Scientist: The target is a Toprim domain-containing protein: MANEREITERSPKGKASSGSSNRQIRYEKTAKSLACAILRNRPLEEGGCGCPVIVEGMRDERTLREMGFTGPIEKVNRGWDRSRLIAFLHSEYCSRSVPDGKSPIILLMDWDRTGGRLQTSIRDRLMAMDVIVDEDLRNTLLRTMKPEGRTVESLLPHSNSLAPLVHTFLYAME

The starting design is a 75-residue minibinder: MTAKERRGLRQIRMFEIILAMRPRIEEVLKSNGGTKEDFDDLFERLYQLFLENNPPEVQAIIREKYKEHMKKVKG

Where does it sit?

Colleague: Two binder helices lie against helical stretches of the target, around Ser20 to Glu28 and Asn160 to Met173. All structures and binding outcomes here are computational estimates, with nothing measured. Each step modifies the running best and is compared with it, and only improvements carry forward.

Scientist: Binder Leu49 touches target Ala172 and Met173, and binder Phe50 touches target Tyr171 and Ala172. What does L49F/F50E do?

Colleague: It is predicted to weaken binding greatly. No reliable pose emerges to explain why, though burying a charge at position 50 could be costly.

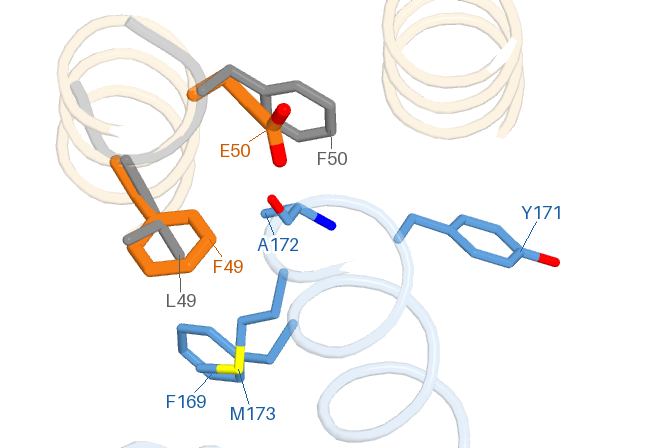
L49F/F50E is overlaid on the earlier pose, with old side chains gray, new ones orange, and target Phe169, Tyr171, Ala172 and Met173 blue. These views use one predicted model apiece and draw its polar contacts as dashes; the text counts only contacts that most of the models share.

Scientist: And M14Y/K74I? Binder Met14 rests on target Tyr171, while binder Lys74 has no steady contact.

Colleague: Predicted binding is essentially unchanged. The tyrosine keeps that contact and hydrogen-bonds to target Glu174 without evident benefit, while position 74 stays unengaged.

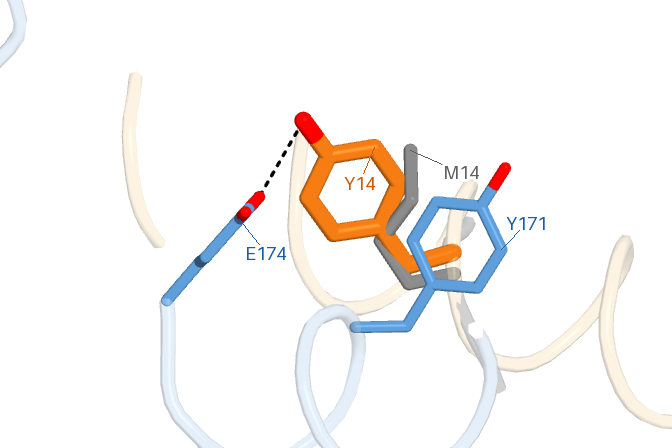
M14Y is shown beside target Tyr171 and Glu174.

Scientist: What about I18F/L42F? Binder Ile18 meets target Thr168 and Tyr171; binder Leu42 meets target Glu28 and Leu165.

Colleague: The modelled interaction gets stronger, so both carry forward. Binder Phe18 touches only target Thr168, while binder Phe42 adds target Thr168 and Phe169 to the leucine's contacts. That ring probably fills the space between the target helices better, though neither substitution is isolated.

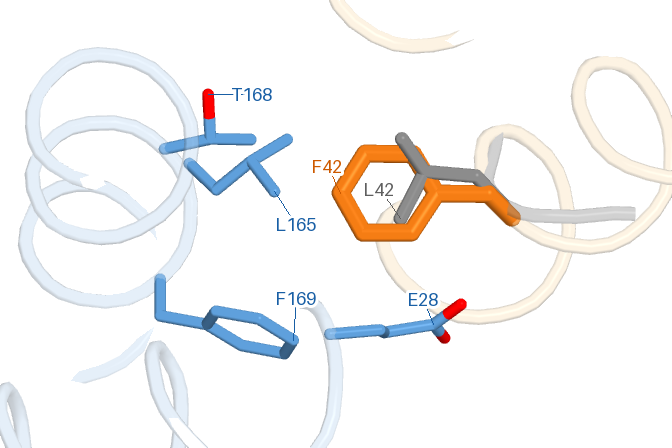
L42F is shown among target Glu28, Leu165, Thr168 and Phe169.

Scientist: Binder Leu46 lies against target Thr168 and Phe169. How does L46I fare?

Colleague: It is predicted to strengthen binding and joins the running best. Isoleucine touches the same residues, so the contacts don't explain the gain.

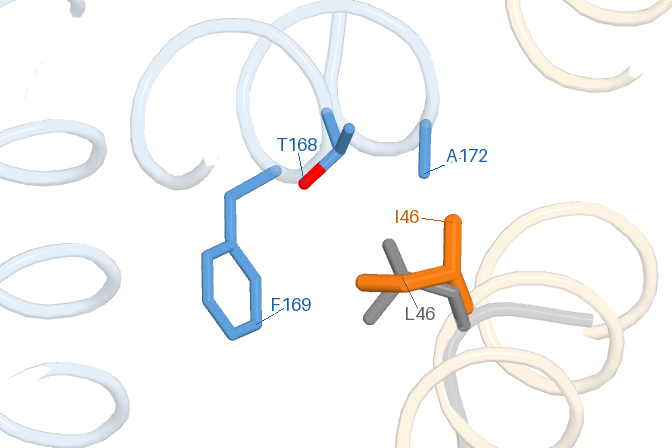
L46I appears with target Thr168, Phe169 and Ala172.

Scientist: Take D38R/N53F. Binder Asp38 grazes target Ser21 and Glu28, and binder Asn53 hydrogen-bonds to the backbone of target Ala172.

Colleague: Modelled binding becomes much weaker. Arginine hydrogen-bonds to target Ser21 and phenylalanine meets target Met173, but the Ala172 bond disappears, as does binder Asn32's bond to target Gln24. Those losses may outweigh the gains.

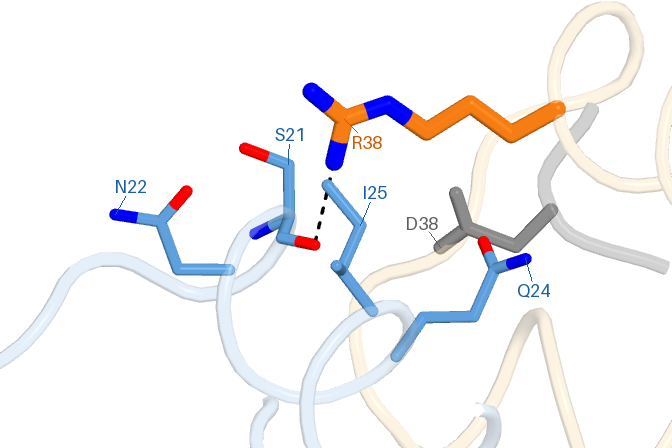
D38R is drawn near target Ser21, Gln24 and Ile25.

Scientist: And D38E/I46V, changing that same aspartate and the isoleucine on target Thr168 and Phe169?

Colleague: The pair is predicted to weaken binding. Glutamate hydrogen-bonds to target Ser21, while valine loses target Phe169. Either substitution could be responsible.

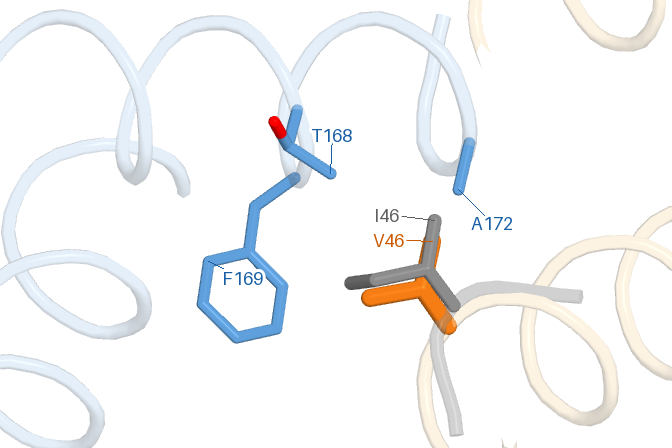
I46V appears with target Thr168, Phe169 and Ala172.

Scientist: Binder Ile25 only brushes target Thr168, and binder Phe50 covers target Tyr171 and Ala172. What happens with I25L/F50H?

Colleague: Predicted binding strengthens, making this the running best. Leucine settles against target Pro164 and Thr168, and histidine keeps the phenylalanine's partners. Better packing at 25 is a plausible reason.

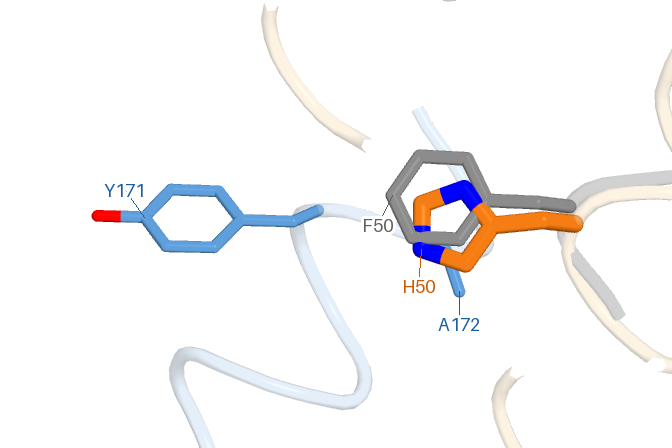
F50H is shown against target Tyr171 and Ala172.

Scientist: Consider N32Y/L49E. Binder Asn32 hydrogen-bonds to target Gln24 and Ser161 and touches Tyr27; binder Leu49 now contacts target Phe169 and Ala172.

Colleague: The modelled interaction gets far weaker. The binder adopts another pose, with the tyrosine on target Phe169, Ala172 and Met173 and the glutamate lacking a steady partner. Removing a polar anchor while charging a hydrophobic contact probably undermines the original arrangement.

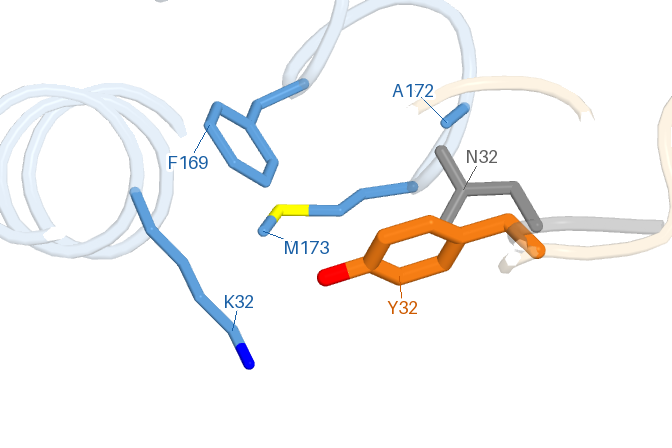
N32Y appears near target Phe169, Ala172 and Met173, with the old binder overlaid on the new pose.

Scientist: What of M14N/L29I? Binder Met14 touches target Tyr171, and binder Leu29 touches target Gln24.

Colleague: This step is predicted to strengthen binding, and both substitutions stay. Each keeps its partner, and asparagine adds a hydrogen bond to target Tyr171's backbone. That may help, although binder Arg7 loses its bond to target Glu174.

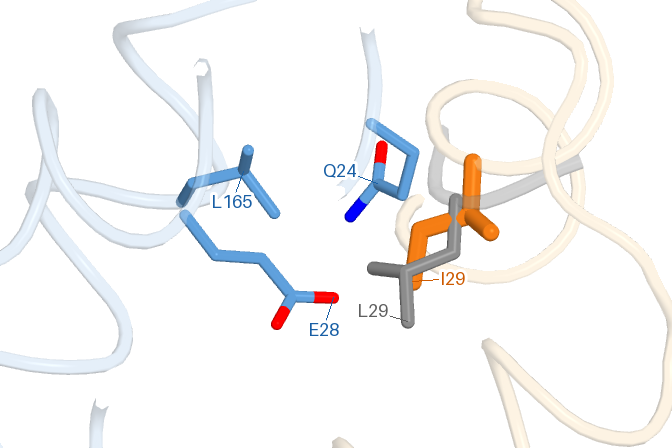
L29I is drawn with target Gln24, Glu28 and Leu165.

Scientist: Binder Ile17 leans on target Tyr171, and binder Ser31's backbone hydrogen-bonds to target Arg23. What about I17R/S31K?

Colleague: Modelled binding stays about level. Both contacts persist, presumably because arginine's long stem can pack and a backbone bond needs no particular side chain.

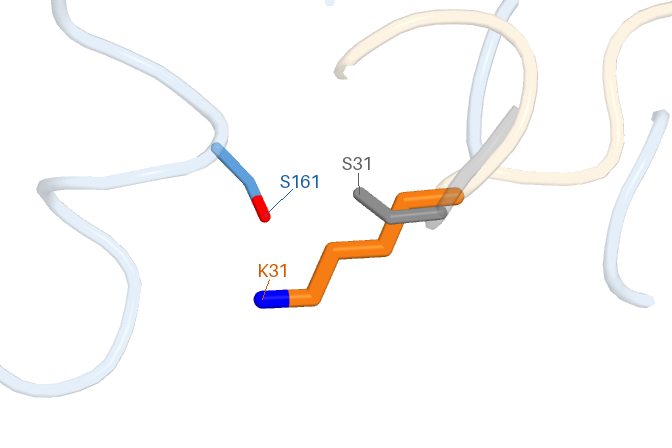
S31K is shown with target Ser161.

Scientist: And F42Y, where the binder's ring spans target Glu28, Leu165, Thr168 and Phe169?

Colleague: There is no appreciable change in predicted binding. Tyrosine hydrogen-bonds to target Thr168 and the Leu165 backbone, perhaps just repaying the cost of taking its hydroxyl out of water.

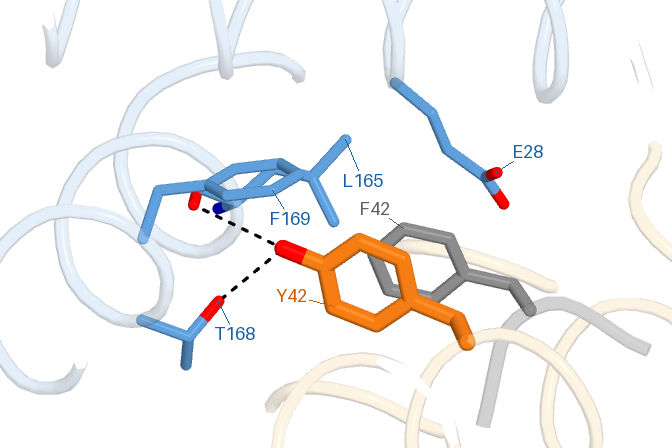
F42Y appears among target Glu28, Leu165, Thr168 and Phe169.

Scientist: I46S replaces the isoleucine on target Thr168 and Phe169. What follows?

Colleague: The modelled interaction holds roughly steady. Serine only skims target Thr168 and Ala172, so close packing here seems dispensable. That cautions against blaming valine's smaller size for the D38E/I46V result.

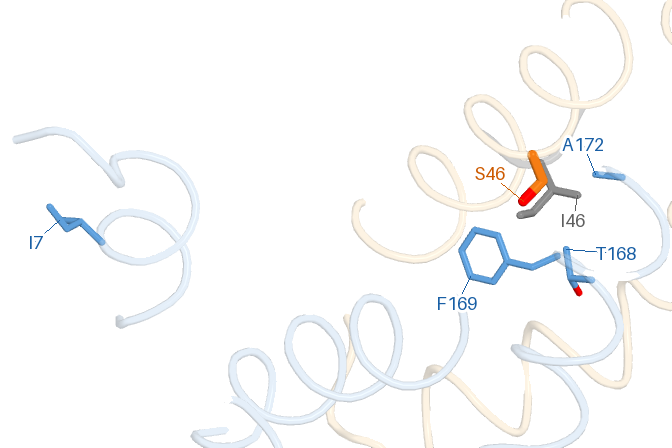
I46S is drawn with target Ile7, Thr168, Phe169 and Ala172.

Scientist: How about M21L/F42N? Binder Met21 touches target Pro164 and Tyr171, while binder Phe42 bridges the target helices.

Colleague: Predicted binding weakens sharply. Leucine loses target Pro164, and asparagine hydrogen-bonds to target Glu28 but gives up Leu165, Thr168 and Phe169. Losing the ring is a likely cause, given that tyrosine is tolerated, though M21L may contribute.

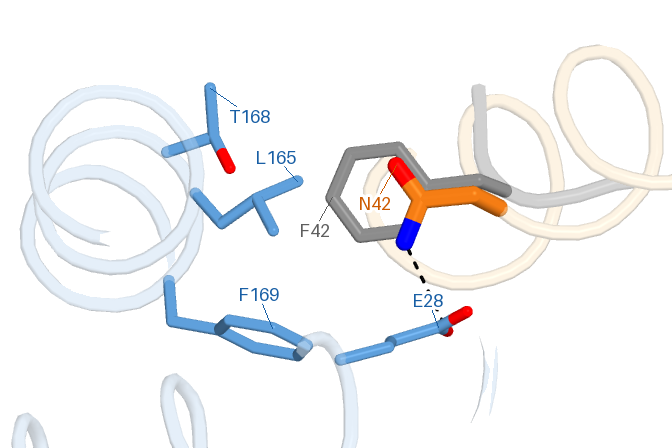
F42N is shown among target Glu28, Leu165, Thr168 and Phe169.

Scientist: Binder Ile17 and His50 both touch target Tyr171, and the histidine also meets target Ala172. What does I17R/H50F give?

Colleague: Much the same predicted binding. These contacts all survive, suggesting that either ring serves at 50.

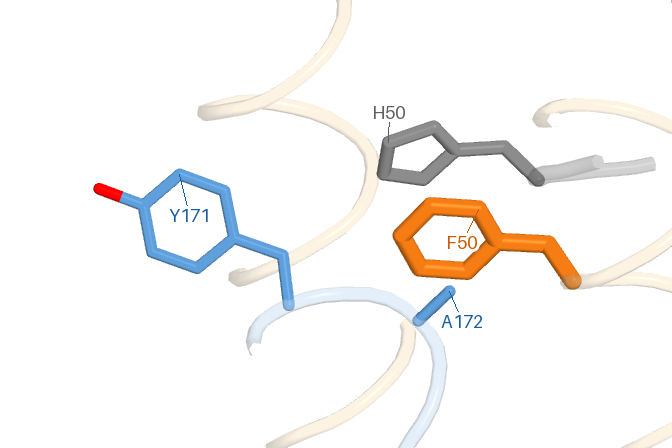
H50F appears beside target Tyr171 and Ala172.

Scientist: And Y47H/H50F, changing that histidine along with binder Tyr47, which has no steady target contact?

Colleague: The modelled interaction is again comparable. Position 47 stays unengaged, and phenylalanine covers target Tyr171 and Ala172. This points toward I25L for the earlier gain, without proving it.

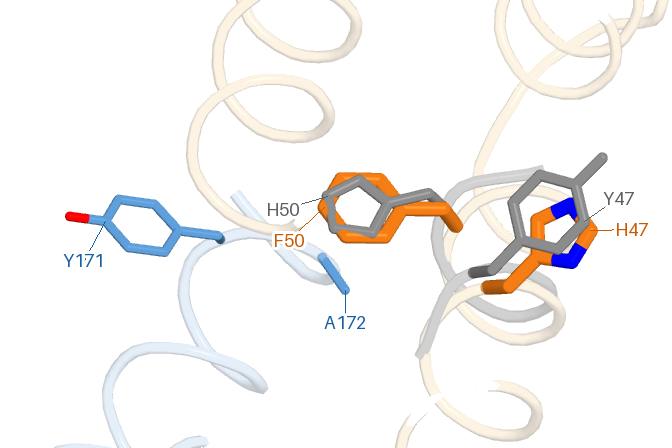
Y47H/H50F is drawn with target Tyr171 and Ala172.

Scientist: Binder Phe18 rests on target Thr168, and binder Leu49 on target Ala172 and Met173. How does F18I/L49V compare?

Colleague: It is predicted to weaken binding. Both positions keep their partners and isoleucine adds target Tyr171, but binder Met21 and Arg24 lose target Pro164. The smaller side chains may shift neighbouring packing.

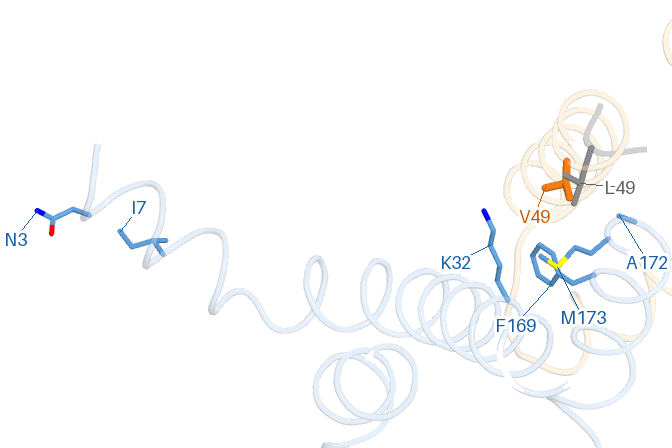
L49V is shown with target residues including Phe169, Ala172 and Met173.

Scientist: Take N32S/H50K. Binder Asn32 bonds to target Gln24 and Ser161, and binder His50 lies on target Tyr171 and Ala172.

Colleague: The modelled interaction gets much weaker. Serine keeps target Ser161 and Tyr27 but loses Gln24, while lysine trades packing on target Tyr171 for a bond to its backbone. The broken bridge, the missing ring or both could account for it.

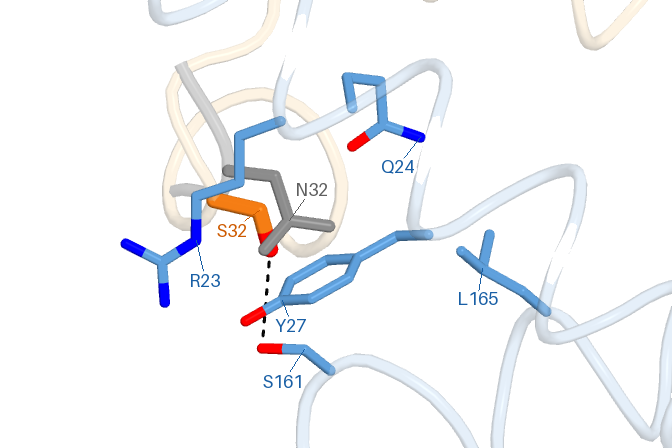
N32S appears with target Arg23, Gln24, Tyr27, Ser161 and Leu165.

Scientist: What about R45Y/E52R? Binder Arg45 sits near target Arg10, another positive charge, and binder Glu52 has no steady partner.

Colleague: Predicted binding hardly moves. Tyrosine touches target Ile7 and Phe169 and hydrogen-bonds to target Lys32, while position 52 stays free. The contacts don't explain why this brings no gain.

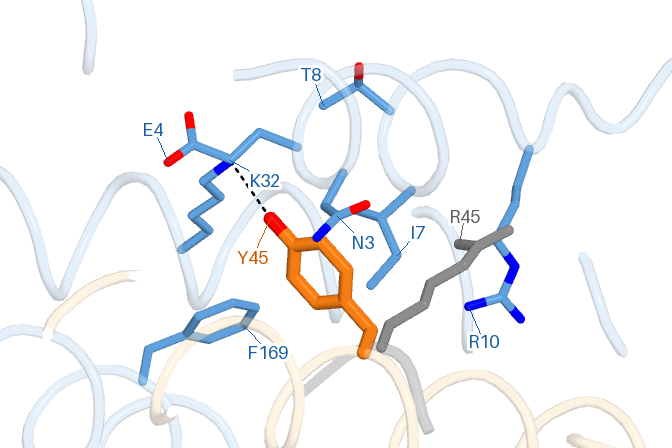
R45Y is drawn with target residues including Ile7, Arg10, Lys32 and Phe169.

Scientist: Which design is best overall?

Colleague: The one carrying M14N/I18F/I25L/L29I/L42F/L46I/F50H, with a confidently modelled interface and far stronger predicted binding than the start: MTAKERRGLRQIRNFEIFLAMRPRLEEVIKSNGGTKEDFDDFFERIYQLHLENNPPEVQAIIREKYKEHMKKVKG

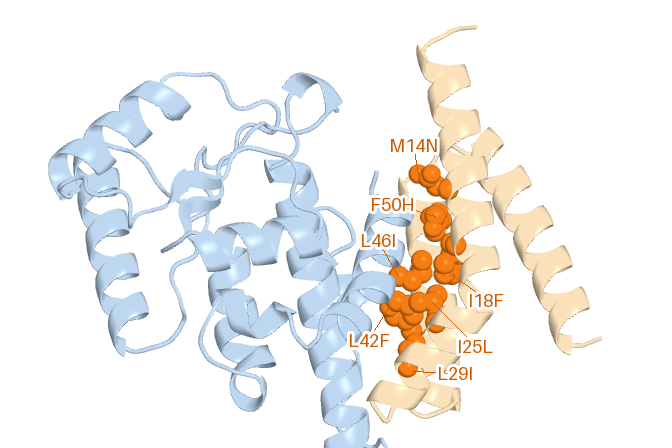
The whole complex shows the target pale blue, the binder pale orange, and side chains differing from the start as orange spheres.

Scientist: So what does this target want from a binder?

Colleague: The predictions favor hydrophobic coverage of the target helix from Pro164 to Met173. On the binder, that means phenylalanine or tyrosine at 42, histidine or phenylalanine at 50, and substantial nonpolar side chains at 18, 21, 25 and 49. Isoleucine outranks leucine at 46, though serine is also tolerated. Around this core, they favor binder asparagines: Asn32 bridging target Gln24 and Ser161, and Asn14 and Asn53 bonding to the target backbone at Tyr171 and Ala172.

Since most substitutions come in pairs, individual roles remain inferences. Still, the predictions argue against charges at binder positions 49 and 50, a small polar residue at 42, longer charged side chains at 38, and replacing the asparagines at 32 or 53. An extra hydrogen bond alone often leaves predicted binding no stronger.